Designing a nanobody against UPF0102 protein DBX45_01420

How do you grip a surface where charged side chains sit among small hydrophobic patches and exposed backbone? Covering the patches pays, but every polar group that loses its water needs a new partner. That is the problem posed by this site on UPF0102 protein DBX45_01420, from an Oscillospiraceae bacterium. All structures and binding effects here are computed, and none is measured.

Target sequence: MKDKAAEFITPEEQAKHKRAVGADGETAACELLGKKGYEITARNYRAGRGEIDIIARSERHIVFVEVKTRTAGTLIQGAAAVDRGKRRSIIACARQYLDTHQLDLYPRFDVIEVYTQDGSVIEINHIENAFDGRGRPTV

Starting nanobody: QVQLVESGGGLVQAGGSLRLSCAASGFTVSTNSMYWYRQAPGKEREWVAAILIVLNSIEYADSVKGRFTISRDNAKNTVYLQMNSLKPEDTAVYYCYVILNGSYWGQGTQVTVSA

Folding the sequences together gives this model.
Amino acid sequence: MKDKAAEFITPEEQAKHKRAVGADGETAACELLGKKGYEITARNYRAGRGEIDIIARSERHIVFVEVKTRTAGTLIQGAAAVDRGKRRSIIACARQYLDTHQLDLYPRFDVIEVYTQDGSVIEINHIENAFDGRGRPTV
Amino acid sequence: QVQLVESGGGLVQAGGSLRLSCAASGFTVSTNSMYWYRQAPGKEREWVAAILIVLNSIEYADSVKGRFTISRDNAKNTVYLQMNSLKPEDTAVYYCYVILNGSYWGQGTQVTVSA
């Protein structure tokens, strides 16, 4: 068994691994959801002409997540700014998922905003229930 | 094929220590975030510890901070959970977990802490 050095990734090793994997906003969102106790049931789910970045579940909810990656400090920094067409596409795709999986869970549509600076994630904002099943923003 | 195999569970007296192992195959531990969860009888599965690659952090649930340590051996593609100062309330099935294209769980290993 290796000692301390084998048990932790050094800052330099983490930087090398991050470059190889990328500053992936979806992966950061999955990490946040995992830490919050959600089970990720699918990533990049496609149905019809739509795609959902992450589908996750909790005890009571099946959650359809759109991930928005933003450079820190951009002027157009809005919570839950998912355009109307994208919201309709996500909802249509979610309905097909629900039709094929027959879950007894409440649907929820979330947005996770991932802020990057110099290729690193510096902040994540999880907006639960960002729009309803008719596509209307709730926040 | 993604597989996670936990081992190292057992019966231990309060105040004792155990080291759990999670042998991974089908993916590389060094480039993926790795998690420990636990589930006590009649309770929901709860998060215990994580190594988060993209967020660049090692995190613990408040109930285990200072007592548990998550670590990795990249050469063995294995994740560990060192559990010290064990309490009866730490009794649970402990699961290794990874998020790749979906969620993958190990089979779990039972930890029982007697008073």

Numbering is sequential along each chain and follows no antibody scheme. At the start, the binder's CDR2 loop offers backbone hydrogen bonds to Glu31 on a target helix. Binder Trp47 and Glu59 meet target Lys35 on the same helix, while CDR3 lies along a target strand around Ile40. Each round modifies the best design so far.

1. S57H, in CDR2, lowers predicted affinity. Binder Ser57 has no steady target contact, and the histidine variant cannot be placed with confidence, so the contacts do not explain the loss. We keep the starting design.

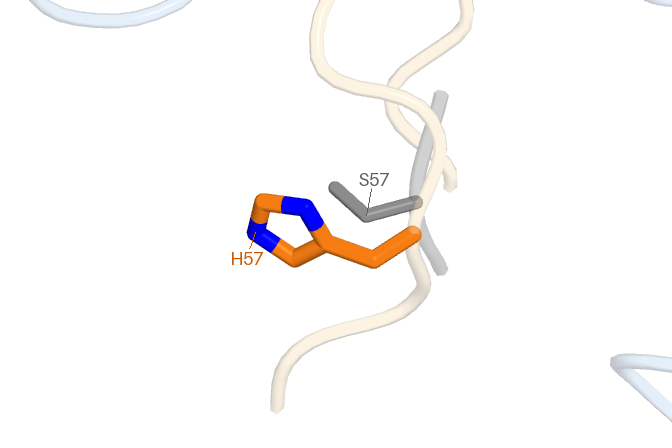
S57H, with no target residue near enough to draw; close-ups show old side chains in gray, new ones in orange and target residues in blue. Only one of the repeated predictions is pictured each time, with dashes for its possible hydrogen bonds; the text follows the consensus of the predictions, so the two can differ.

2. Y35W, L55I, N56Y and I58L together are computed to be unfavorable. Beforehand, Tyr35 in CDR1 rests on target Gly34, while Leu55, Asn56 and Ile58 in CDR2 respectively meet target Ile124, graze Gln14 and touch Phe8. Larger rings and altered branching may spoil that fit, but the variant has no reliable pose to show it. None is kept.

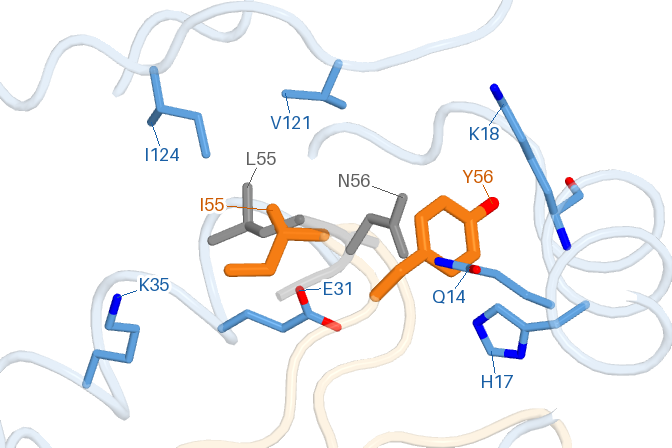
L55I and N56Y, with target residues including Gln14, Glu31, Val121 and Ile124.

3. With L55Y and I58Y, the design underperforms in silico. Two aliphatic CDR2 side chains, which lie against target Ile124 and Phe8, become bulkier rings with polar tips. These patches may prefer the smaller shapes, although the new geometry is uncertain. The starting design stays.

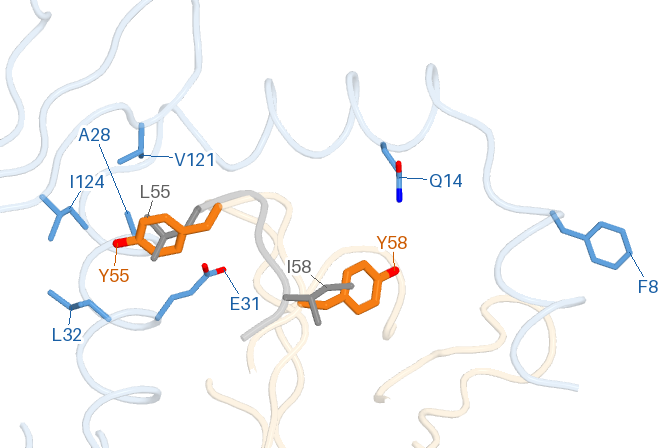
L55Y and I58Y, with target residues including Phe8, Ala28, Leu32 and Ile124.

4. I99R and L100E, in CDR3, bring a predicted loss and are dropped. Binder Ile99 covers target Cys30 and Ile40, and the backbone of Leu100 hydrogen-bonds to target Arg43. A glutamate near that arginine sounds attractive, yet no dependable pose emerges. One plausible cost is putting the charge of Arg99 on a hydrophobic patch.

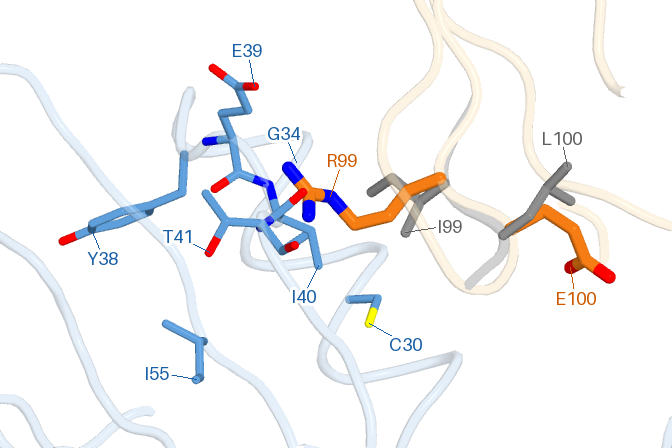
I99R and L100E overlaid on the earlier pose, near target Cys30, Glu39 and Ile40.

5. L52F, I53R, L55T and I99F make predicted affinity fall. The original CDR2 residues all engage target Glu31, Leu52 by packing and the others through their backbone. Threonine offers less hydrophobic surface to target Ile124, and Phe99 might crowd target Cys30 and Ile40. With the complex unresolved, we cannot single out a cause, and the set is discarded.

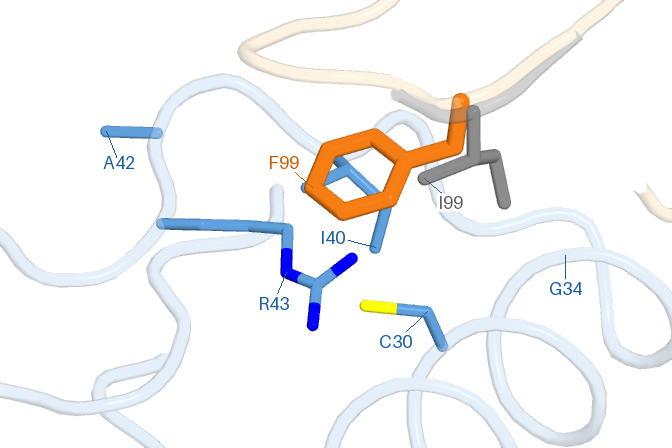
I99F overlaid on the earlier pose, near target Cys30, Gly34 and Ile40.

6. T31S, I53L, N56P and N101S underperform in silico. Binder Thr31, Asn56 and Asn101 only brush target His17, Gln14 and Arg43, and Ile53 bonds to target Glu31 through backbone that leucine also has. These contacts give no clear reason for the loss, and the variant's placement is uncertain. We stay with the starting design.

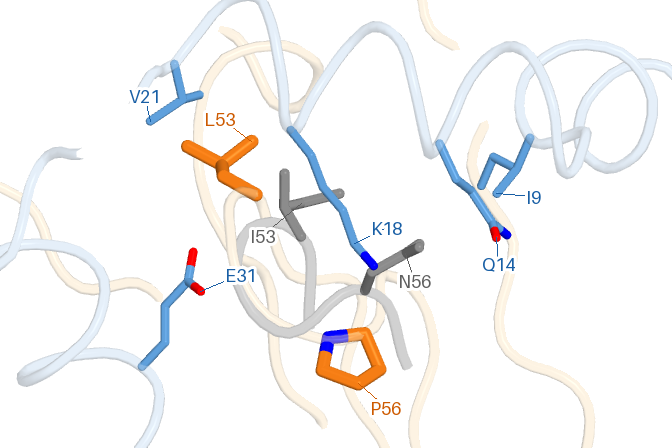
I53L and N56P, with target residues including Gln14, Val21 and Glu31.

7. For S33I with S103D, the result is a predicted loss. Ser33 in CDR1 hydrogen-bonds to target Glu31, which an isoleucine side chain cannot do. Ser103 in CDR3 bonds to the backbone of target Ile40 and lies against Glu39, where aspartate could be repelled. No trustworthy pose is available to check either idea, and neither substitution is kept.

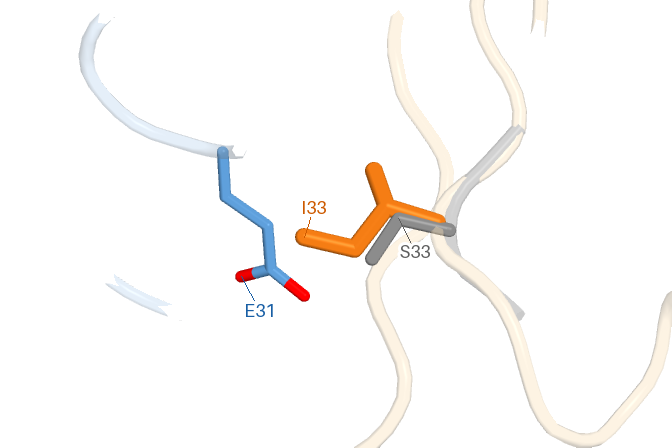
S33I overlaid on the earlier pose, beside target Glu31.

8. I53L and S57H together raise predicted affinity. Leu53 keeps the backbone bond to target Glu31, and His57 reaches target Ile9 and Gln14, where serine had no steady partner. The pose shifts: binder Leu55 gains contact with target Ala28 and Leu32, and binder Tyr37 bonds to the backbone of target Gly37. Recall that S57H lost alone and I53L lost in other company, so the benefit seems to depend on the combination. This becomes the best design so far.

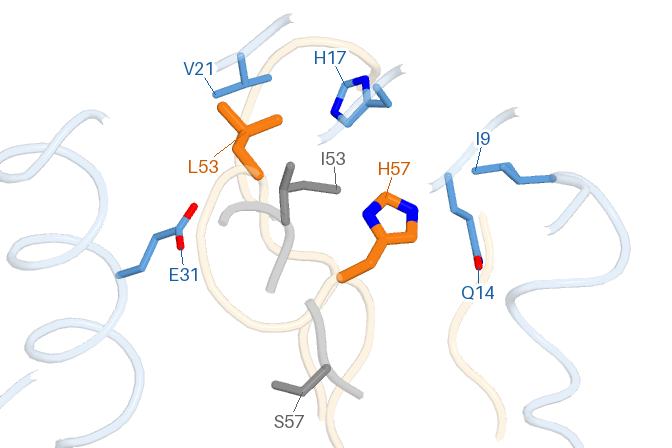
I53L and S57H, with target Ile9, Gln14, His17, Val21 and Glu31.

9. S33Y and Y35I produce a large predicted loss and are dropped. In CDR1, the small serine bonded to target Glu31 becomes a bulky ring, while the ring over target Gly34 disappears. Glycine leaves a flat spot on a helix that suits an aromatic face, so both changes may fit poorly, though the variant cannot be reliably positioned.

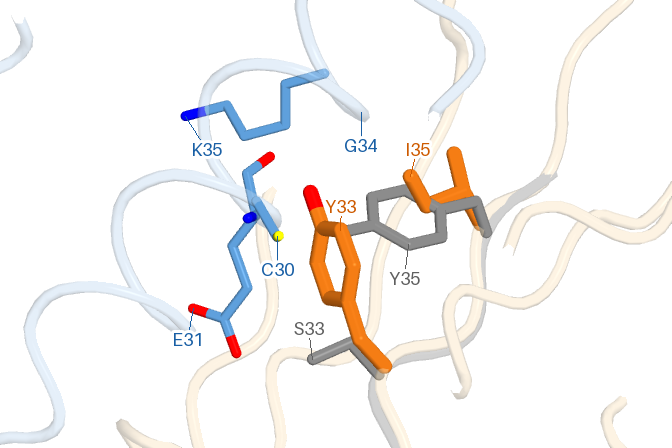
S33Y and Y35I overlaid on the earlier pose, with target Cys30, Glu31, Gly34 and Lys35.

10. L53N, I99L, L100R and S103G are computed to be strongly unfavorable. No convincing pose results, so we reason from the old contacts. Gly103 loses the hydroxyl beside target Ile40, Leu99 reshapes the contact with target Cys30 and Ile40, and Arg100 brings like charge toward target Arg43. Asn53 might also unsettle the loop holding target Glu31. None goes forward.

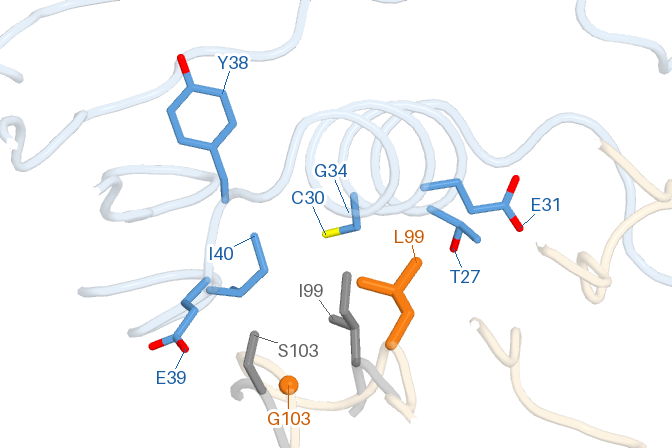
I99L and S103G overlaid on the earlier pose, near target Cys30, Glu39 and Ile40.

11. G102V, in CDR3, gives a large predicted gain. Glycine only skims target Ile40, whereas valine sits against target Thr41. Elsewhere, binder Tyr35 gains a hydrogen bond to the backbone of target Glu31 and contact with Lys35. Valine favors extended backbone, so it may steady the neighboring strand pairing as well as adding surface. This substitution earns the credit alone, and we carry it forward.

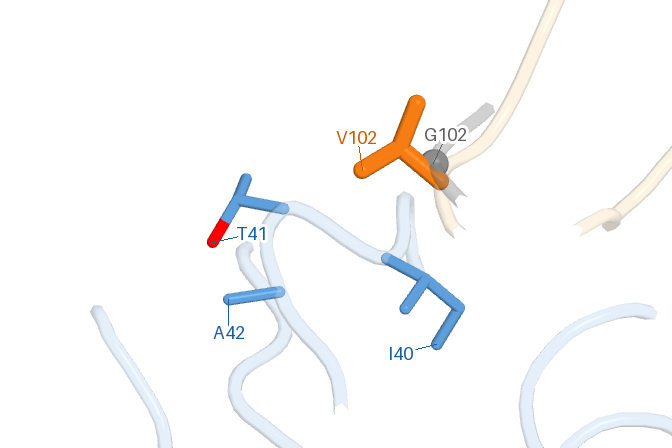
G102V, with target Ile40, Thr41 and Ala42.

12. S33P and N56P leave predicted affinity essentially unchanged. Pro33 still touches target Glu31 but gives up serine's hydrogen bond, and binder position 56 has no steady contact either way. Binder Tyr97 gains contact with target Gly34, while binder Val54 and Leu55 lose packing against target Glu31 and Val121. The trades may cancel, and the best design so far stands.

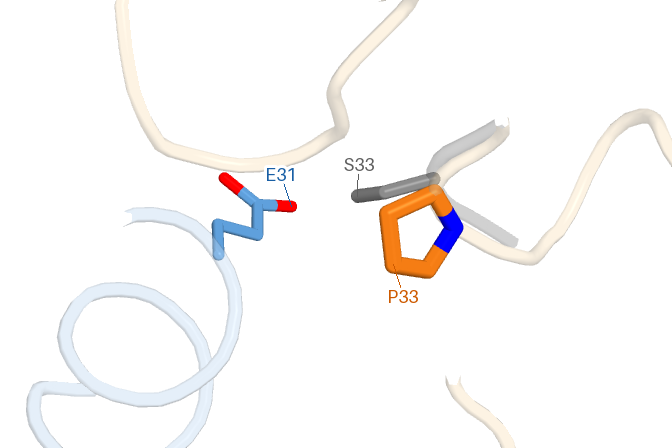
S33P beside target Glu31, with the old binder overlaid on the new pose.

13. S33P, L52F, N56P and L100N outperform the best design so far in silico. Leu52 touched target Glu31, but Phe52 spans both Glu31 and Lys35, plausibly lying over their hydrocarbon stems. Asn100 gives up a faint contact with target Arg43. The previous round's trades recur, binder Val102 adds contact with target Ile40, and binder Glu59 loses packing against target Lys35. Since the prolines alone were neutral, the gain probably involves L52F or L100N, and the contacts point toward Phe52, despite its loss with other partners in round 5. All four are kept.

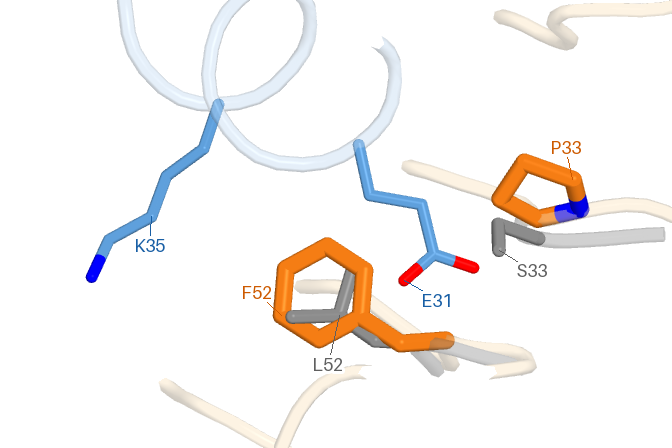
L52F and S33P with target Glu31 and Lys35, the old binder overlaid on the new pose.

14. With L53D and Y97F, predicted affinity falls sharply. The backbone of binder Leu53 bonds to target His17 and Glu31, so aspartate would bring negative charge near that glutamate. Tyr97 in CDR3 covers target Gly34 and bonds to the backbone of target Tyr38, and phenylalanine lacks its hydroxyl. Either could matter, since the new pose is unreliable, and both are dropped.

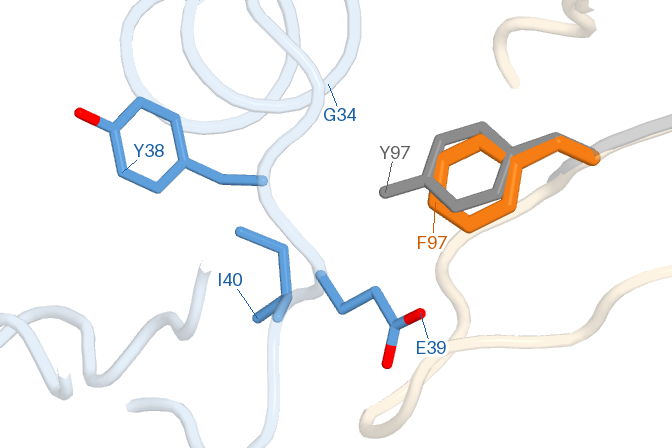
Y97F overlaid on the earlier pose, with target Gly34, Tyr38, Glu39 and Ile40.

15. N101D, in CDR3, is computed to be about neutral. Both side chains only graze target Ile40 and Arg43, and the new charge forms no salt bridge with the arginine. The substitution is not adopted.

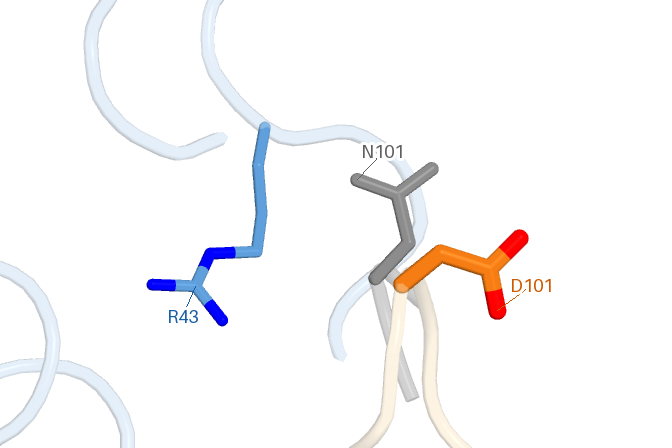
N101D, with target Arg43.

The best design overall comes from round 13 and far outperforms the start in silico, with a confidently predicted interface. It carries S33P, L52F, I53L, N56P, S57H, L100N and G102V.

Final sequence: QVQLVESGGGLVQAGGSLRLSCAASGFTVSTNPMYWYRQAPGKEREWVAAIFLVLPHIEYADSVKGRFTISRDNAKNTVYLQMNSLKPEDTAVYYCYVINNVSYWGQGTQVTVSA

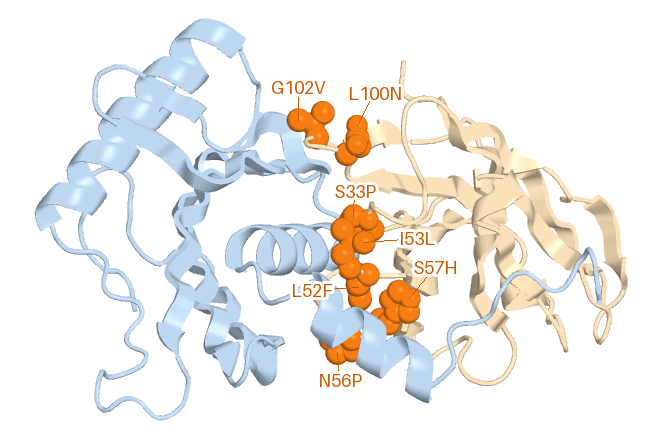
The final complex, with the target in pale blue, the binder in pale orange and side chains that differ from the start as orange spheres.

So what does this target want? At the helix, the predictions favor a CDR2 whose backbone at positions 53 to 55 bonds to target Glu31, while aliphatic Val54 and Leu55 cover the surface around target Ala28. They favor Leu53 paired with His57, and aromatic binder residues at 35, 37, 47, 52 and 97 around target Gly34 and Lys35. The tyrosines among these also bond to target backbone, and binder Glu59 pairs with the lysine's charge.

At the strand, the predictions favor Ile99 over target Cys30 and Ile40, Ser103 bonded to target backbone, and especially valine in place of glycine at binder position 102. They argue against charge at binder positions 53, 99, 100 and 103, bulk at 33, and replacing the tyrosines at 35 and 97. Those warnings remain tentative, because each comes from substitutions made together.